The binder covered a surface of the target made up of one helix, the loop leading into it, and a neighbouring loop and helix, with charged side chains bordering a largely nonpolar patch. The target was a response regulatory domain-containing protein from Mesotoga, or possibly one domain of it, and the binder was a 94-residue minibinder. All structures and binding outcomes described here were computed, and none was measured.

Target sequence: MERSNSLLYACKYRGNRIAFEKAVLRFGLRIVYASSVEDLREAMSSEEFCLTIADISGFEREILDELKEYENSRKGGLLIVLPESYTKQEIGDSFSHVMTKPLKVPEVLRLIRYYSERNTRDGENFSMDDKS

Starting binder sequence: SEEEKAEELLEKFADGKVKSSEDASKEDVKKVAKYLSSKKGALKLMKILAKKEGVKNKDAINKVANELHGDSGFKTADDLLDFIAFAKYILLQQ

Predicted complex (target, then binder):
Amino acid sequence: MERSNSLLYACKYRGNRIAFEKAVLRFGLRIVYASSVEDLREAMSSEEFCLTIADISGFEREILDELKEYENSRKGGLLIVLPESYTKQEIGDSFSHVMTKPLKVPEVLRLIRYYSERNTRDGENFSMDDKS
Amino acid sequence: SEEEKAEELLEKFADGKVKSSEDASKEDVKKVAKYLSSKKGALKLMKILAKKEGVKNKDAINKVANELHGDSGFKTADDLLDFIAFAKYILLQQ
């Protein structure tokens, strides 16, 4: 089975997508962006990603149900980024990784490294001690 | 002036005085977003961040400002704060 070393970033706002790209492009990952519910649904169904980062600001809350099904049905990681108006308690136990805004960029990058290196080094040793 | 007001608002965001959408109106966010879409506004943000972080590399400040200016489309303080968090990180990578 061939694993994708691609990252899905769902974010409605162009400025944040550009800033994200600049911050993370140095990892050498292919990044797919979703700026609408339709784009996000298509990406989730058409390809596997090593990590999906879903900033749900501006999306309808119902997208969270679809993201939960996605996490349960795929092997890649999922990070949910919540507007501050959401409480982690409402959804925190439902997802493996949840972060409220404002983003803690070093933690986002740590997740990117973890999932991308796990995916690309399938079968390699577990010596990852100098990654953080 | 309108520009001076946008700069003052931008500084509040960059200094952490605005912590969430409760601390800034949609109108305030729009004013800052419009200002940040220009090279001047992006440069002002990067200068504020550079001062706070002790970054003196003028070429790095200009480079990141050039990379990040442009229409953002975001409408809430939370989105703007994420943008600033990324901008700060990118600056520190230089």

In the starting model, the binder's fifth helix made most of the contacts. Its Phe83, Phe86, Tyr89 and Ile90 lay across a target patch that included Gly15, Ala19, Phe20, Ala23, Leu103 and Val105, while its Asp78, Asp79 and Asp82 gathered near target Lys101. Each trial altered the parent sequence, meaning the best design up to that point, and was compared with it.

The first trial made the substitution Phe83Asn in the fifth helix, and predicted affinity fell sharply. The phenylalanine had rested against target Gly15 and Ala19, whereas asparagine hydrogen-bonded to the Gly15 backbone and no longer reached Ala19. Glycine and alanine leave room for a broad ring to lie close to a helix, and a small polar group was probably a poor replacement, even with new contacts forming elsewhere.

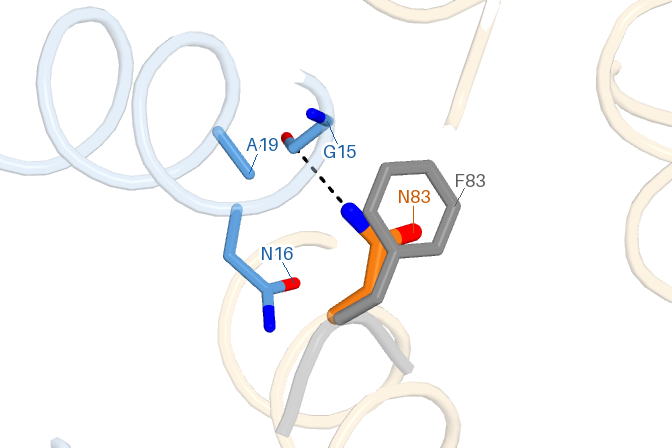
Phe83Asn beside target Gly15, Asn16 and Ala19, with the old side chain in gray, the new one in orange and target residues in blue. Dashes in these pictures mark polar contacts in a single prediction; the description keeps to bonds found in a majority of the models.

With Phe83Glu at the same position, computed binding went far down. The variant could not be placed reliably on the target, so its contacts were unknown. A carboxylate would plausibly be costly to bury against target Gly15 and Ala19, where the ring had been.

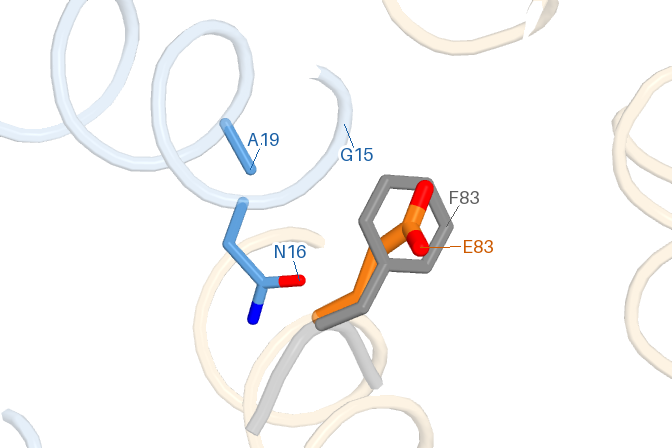
Phe83Glu with target Gly15, Asn16 and Ala19.

The next trial combined Leu68Tyr in the fourth helix with Asp79Glu in the fifth, and came out far behind in the prediction. Leu68 had touched target Ala19. Asp79 had leaned on target Tyr13, formed a salt bridge with Lys101 near the like-charged Asp55, and hydrogen-bonded through its backbone to Asn16. Both substitutions enlarged a side chain, but no dependable pose emerged and neither could be blamed alone.

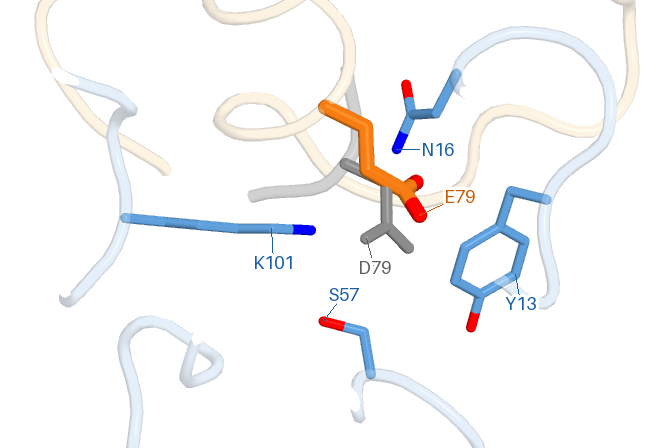
Asp79Glu with target Tyr13, Asn16, Ser57 and Lys101.

Asp78Lys reversed a charge in the fifth helix, and predicted affinity rose. The aspartate had hydrogen-bonded to the backbone of target Glu84, but at the price of bringing two negative charges together. Lysine lay against Glu84 and kept the contact with target Lys101, so relief of that repulsion was a likely reason for the gain. Elsewhere, binder Ser21 gained hydrogen bonds to Glu84 and binder Leu81 met target Pro102, while binder Gln93 left target Arg26. Lys78 became part of the parent sequence.

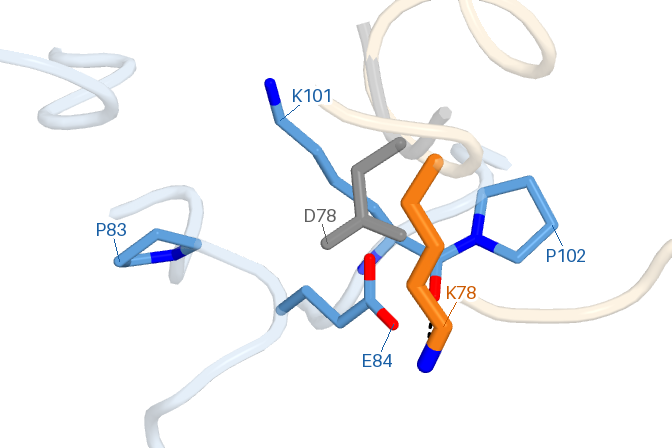
Asp78Lys with target Pro83, Glu84, Lys101 and Pro102.

One helical turn further on, Asp82Phe greatly reduced predicted binding. Although close to the acidic Asp55 of the target, Asp82 had formed a salt bridge with target Lys101 and a hydrogen bond to the backbone of Leu103. A phenyl ring can supply neither, which may explain why the variant had no trustworthy pose.

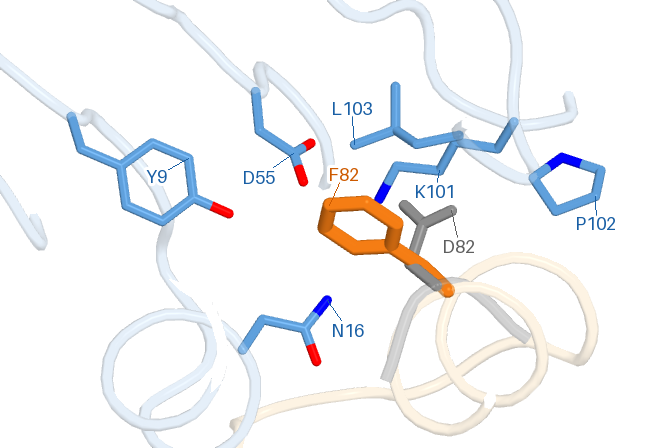
Asp82Phe, laid onto the parent's pose, with target Tyr9, Asn16, Asp55, Lys101, Pro102 and Leu103.

Phe83Ile was tried next, and computed binding went down steeply. Isoleucine touched target Gly15 and Asn16 but missed Ala19, and binder Leu81 lost its contact with target Pro102. Being hydrophobic was apparently not enough here, as the shorter, branched side chain did not span the surface that the ring had covered.

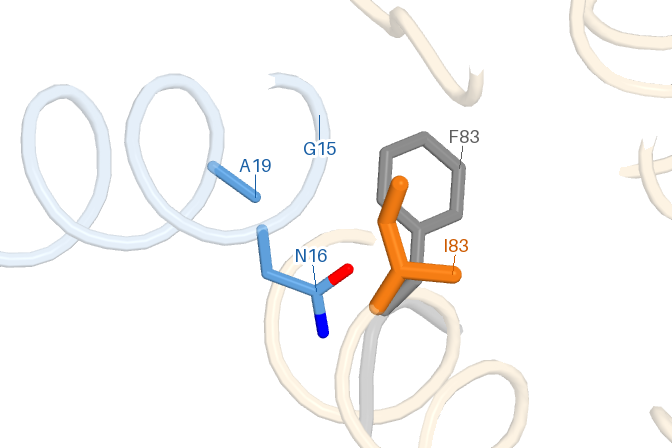
Phe83Ile with target Gly15, Asn16 and Ala19.

In the fourth helix, Glu67Tyr came out well behind its parent in the prediction, by a large margin. The glutamate had lain against target Lys22, a suitable neighbour for an acid. Tyrosine removed the charge and added bulk, either of which might have mattered, but the modelled complex was too uncertain to tell.

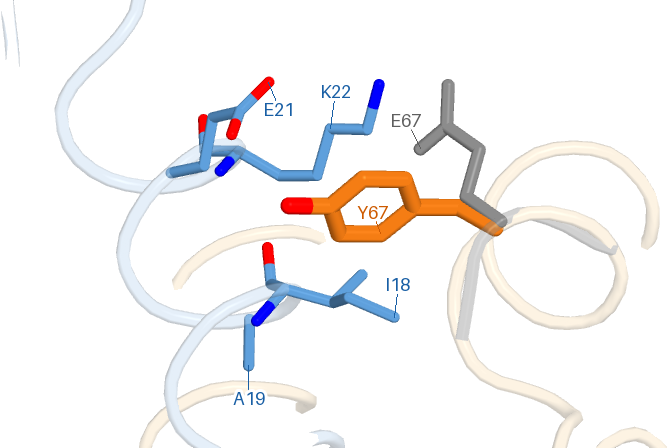
Glu67Tyr, laid onto the parent's pose, with target Ile18, Ala19, Glu21 and Lys22.

Ser72Asn, in the loop between the fourth and fifth helices, improved predicted binding. In the parent, serine had only brushed target Tyr13, Arg14 and Gly15. Asparagine grazed just Gly15, and the contact between binder Leu81 and target Pro102 disappeared, so the contacts did not account for the gain. Asparagine readily adopts turn conformations and may have suited the loop. It was carried forward alongside Lys78.

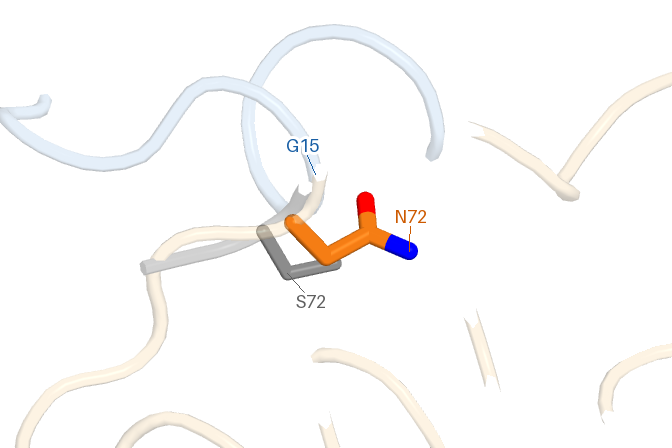
Ser72Asn with target Gly15.

For Ser21His, in a loop earlier in the binder, predicted affinity fell a long way. Serine had hydrogen-bonded to target Glu84 through both its backbone and its side chain. Histidine kept those bonds and added close contact with the same residue, leaving the loss unexplained by the interface contacts.

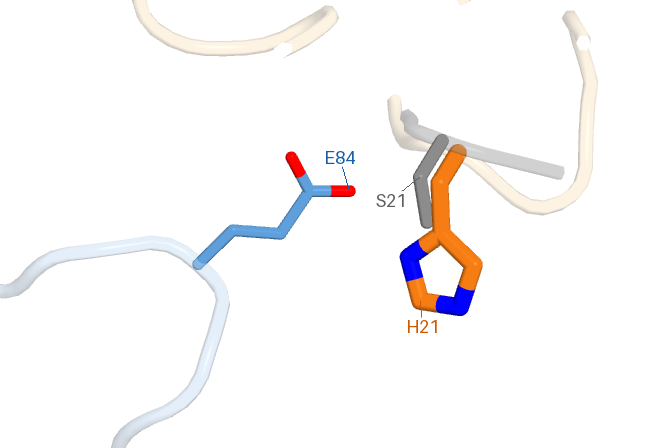
Ser21His with target Glu84.

The adjacent loop substitution, Ser20Lys, also sent computed binding far down. Ser20 had made only glancing contact with target Glu84, and lysine found no stable partner on the target, although binder Leu81 returned to target Pro102. The contacts offered no clear cause, but a positive charge in the general vicinity of Glu84 was evidently no guarantee of a predicted gain.

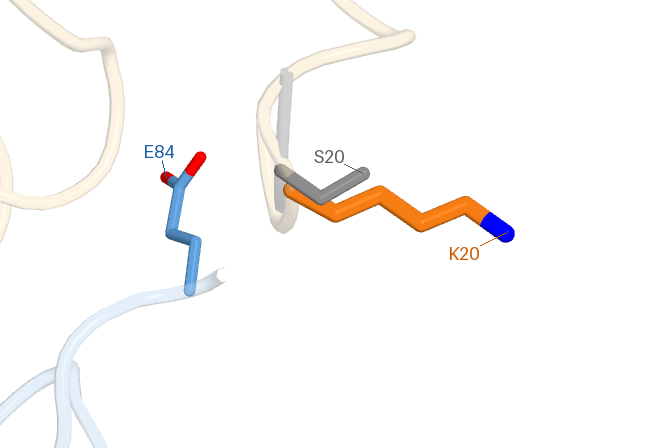
Ser20Lys with target Glu84.

Back in the fifth helix, Phe83Leu reduced predicted binding severely. Like isoleucine, leucine met target Gly15 and Asn16 without reaching Ala19. The binder also shifted on the target, losing the backbone hydrogen bond from its Asp71 to target Arg14 and the contact of its Phe74 with Gly15. Taken together, the variants at this position suggested that the ring's reach and flat shape helped to seat the binder.

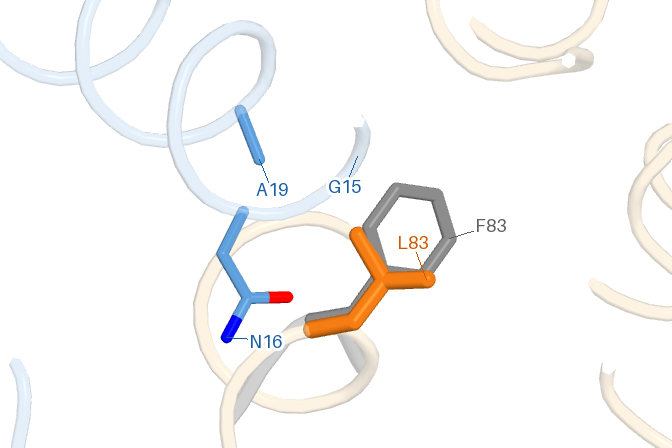
Phe83Leu with target Gly15, Asn16 and Ala19.

Gly70Lys, in the loop after the fourth helix, came out behind in the prediction. Glycine had lightly touched target Arg14, while lysine extended to target Ile18. The new contact may have been outweighed by the loss of glycine's backbone freedom, or by a positive charge introduced near the arginine.

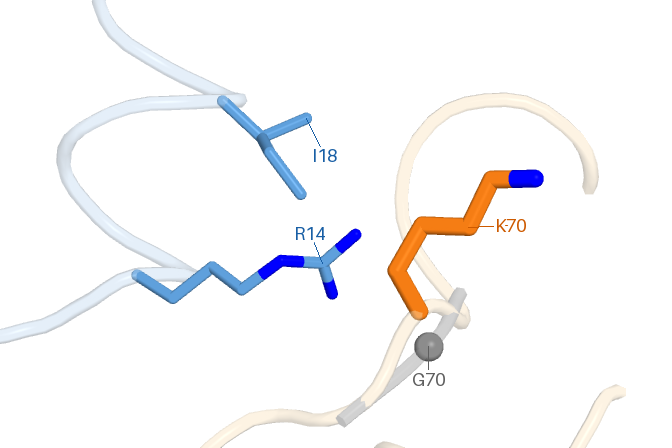
Gly70Lys with target Arg14 and Ile18.

When the trial was Asp82Tyr, predicted affinity dropped heavily. As with phenylalanine at this position, no reliable binding arrangement was found. Tyrosine has a hydroxyl, but it is uncharged and sits at the end of a long ring, so it probably could not reproduce the aspartate's bonds to target Lys101 and the Leu103 backbone.

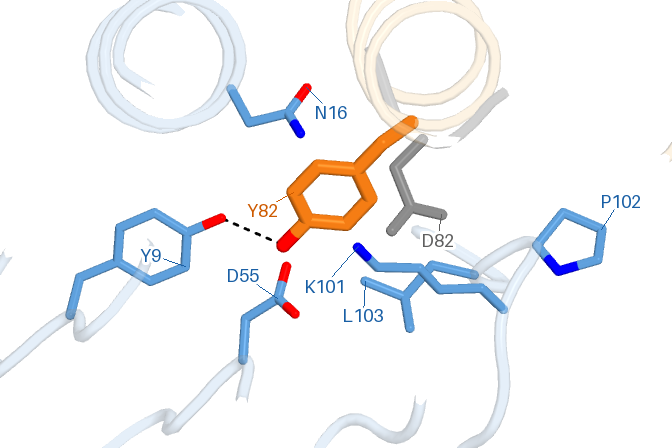
Asp82Tyr with target Tyr9, Asn16, Asp55, Lys101, Pro102 and Leu103.

Asp82Ile likewise left computed binding much lower. This variant did settle on the target, with isoleucine against Asn16, Lys101 and Leu103, but the salt bridge and hydrogen bond were gone. Since a nonaromatic replacement also fared badly, the loss of those polar interactions was a better common explanation than ring size. They seemed to be worth more than any repulsion from target Asp55 cost.

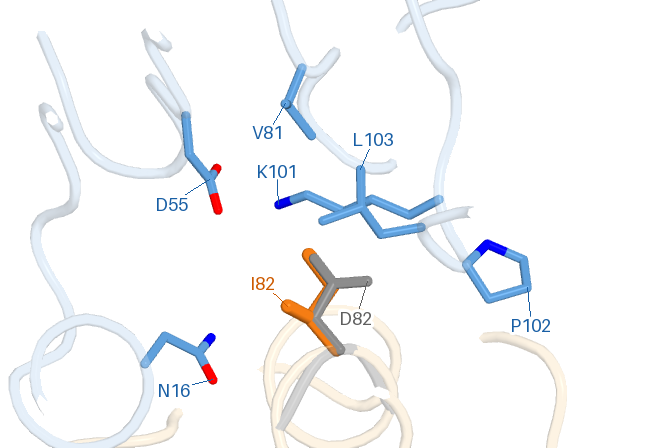
Asp82Ile with target Asn16, Asp55, Val81, Lys101, Pro102 and Leu103.

Predicted binding was greatly reduced by Ser21Tyr. The serine's hydrogen bonds to target Glu84 gave way to a faint touch, and binder Asp79 lost a hydrogen bond to target Ser57. Histidine had kept the Glu84 bonds and still fared poorly, so the two results hinted that this loop position had little tolerance for bulk.

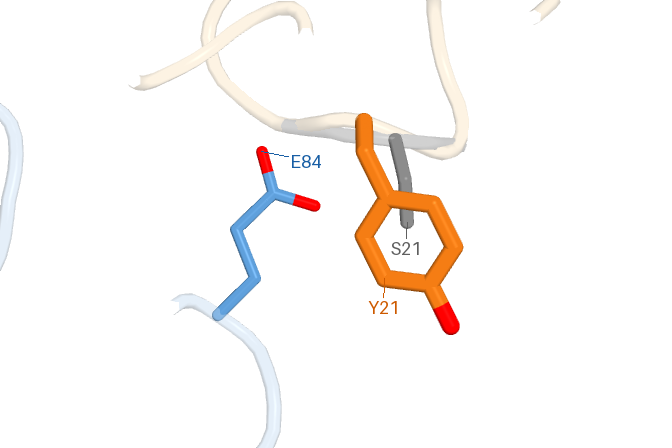
Ser21Tyr with target Glu84.

Leu68Phe, in the fourth helix, finished far behind in the prediction. Where leucine had touched only target Ala19, the ring also reached Ile18 and Lys22. However, binder Phe74 lost contact with target Asn16, and binder Asp79 lost its backbone hydrogen bond to that residue and moved away from target Asp55. The larger side chain may have wedged the neighbouring interface apart, an idea also compatible with the earlier trial containing Tyr68.

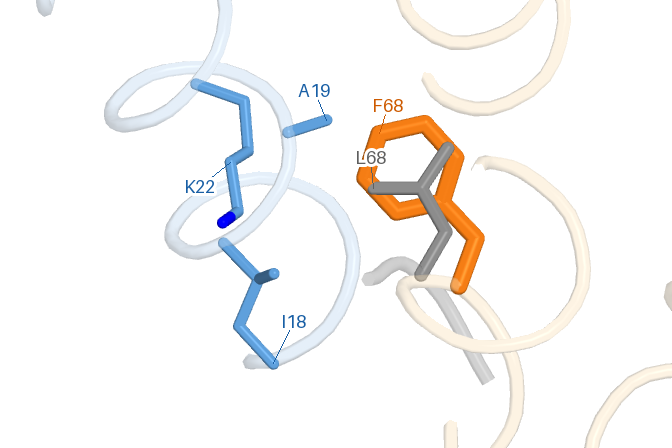
Leu68Phe with target Ile18, Ala19 and Lys22.

With Leu81Asn in the fifth helix, predicted affinity fell steeply. Leucine had only skimmed target Pro102, asparagine made no lasting target contact, and binder Lys78 lost a hydrogen bond to the backbone of target Lys101. Such a large effect from a marginal contact suggested that leucine supported the binder's own structure, particularly as asparagine is less favorable in a helix.

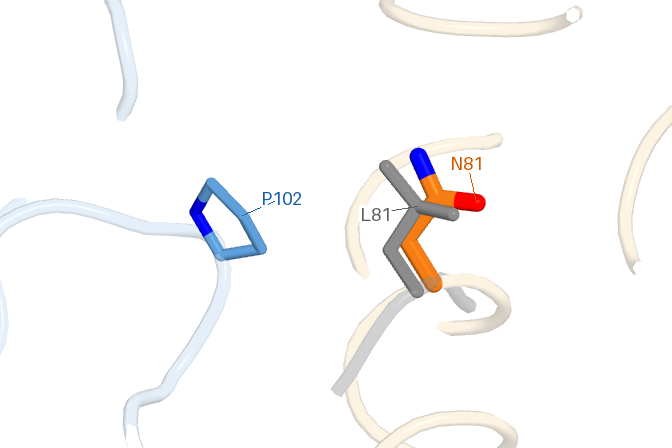
Leu81Asn with target Pro102.

Val18Ile in a loop was paired with Phe86Leu in the fifth helix, and computed binding went up. Neither residue at position 18 had a persistent contact with the target. Leu86 kept the phenylalanine's contacts with target Ala19, Phe20, Leu103 and Val105, giving up Ala23. Elsewhere, binder Phe74 left target Asn16, and the hydrogen bonds from binder Asp79 to target Ser57 and from binder Gln93 to target Arg26 were lost. Leucine might have fitted the hollow more comfortably, or isoleucine might have improved the binder's internal packing, but neither was tested alone. Both entered the parent sequence.

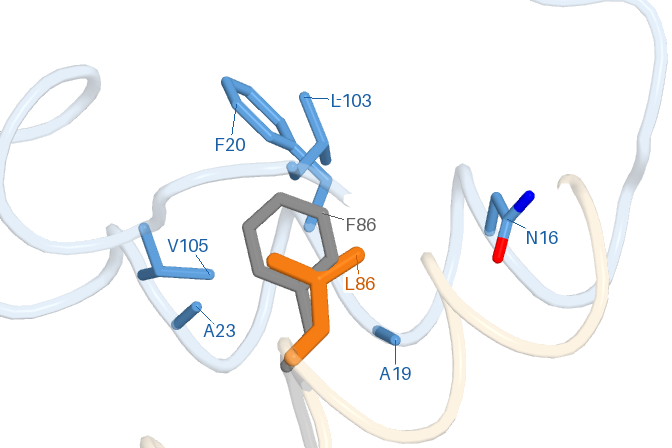
Phe86Leu with target Asn16, Ala19, Phe20, Ala23, Leu103 and Val105.

Ala85Leu and Leu86Ile were then made together in the fifth helix, and predicted binding was reduced. Ala85 had just reached target Leu103 and Val105, whereas Leu85 lay against Pro102. Ile86 held on to target Ala19 and Leu103 but lost Phe20 and Val105, and binder Tyr89 came away from target Ala23. Poorer coverage of the nonpolar patch was a plausible cause, though it could not be assigned to one substitution.

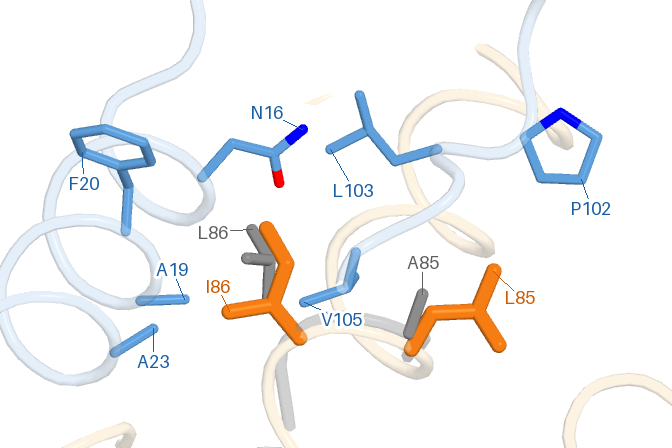
Ala85Leu and Leu86Ile with target Asn16, Ala19, Phe20, Ala23, Pro102, Leu103 and Val105.

The best design overall carried Val18Ile, Ser72Asn, Asp78Lys and Phe86Leu. Its predicted binding was far better than that of the starting design, and its interface was modelled with confidence.

Final binder sequence: SEEEKAEELLEKFADGKIKSSEDASKEDVKKVAKYLSSKKGALKLMKILAKKEGVKNKDAINKVANELHGDNGFKTAKDLLDFIALAKYILLQQ

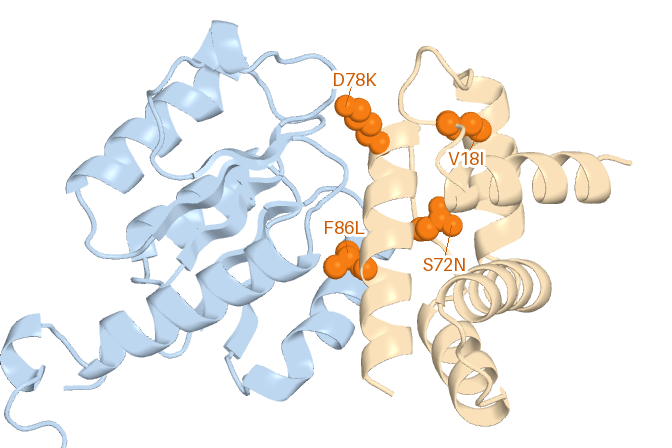
The whole final complex, with the target in pale blue, the binder in pale orange and the side chains that differ from the start as orange spheres.

For this target, the predictions favored a binder helix presenting closely fitted hydrophobic side chains to the nonpolar patch. That meant phenylalanine at binder position 83, over target Gly15 and Ala19, and leucine at 86, among target Ala19, Phe20, Leu103 and Val105, although Leu86 was only ever introduced together with Ile18. Binder Tyr89 and Ile90, which were never varied, extended the coverage to target Lys22, Ala23 and Leu109.

Beside the patch, the predictions favored aspartate at binder position 82 for target Lys101 and the Leu103 backbone, and lysine over aspartate at 78, next to target Glu84. Binder Asp79 also paired with Lys101, but was never changed alone. Asparagine was preferred at binder position 72, whose backbone hydrogen-bonded to target Arg14 and Gly15 in the final model, as the starting serine's had. The results also supported keeping binder Ser20, Ser21, Glu67, Leu68, Gly70 and Leu81. The changes to avoid were trading the ring at 83 for a smaller or polar side chain, replacing the acid at 82 with a hydrophobic one, and adding bulk at 20, 21, 67, 68 or 70, where predicted binding fell even when the new side chain touched more of the target.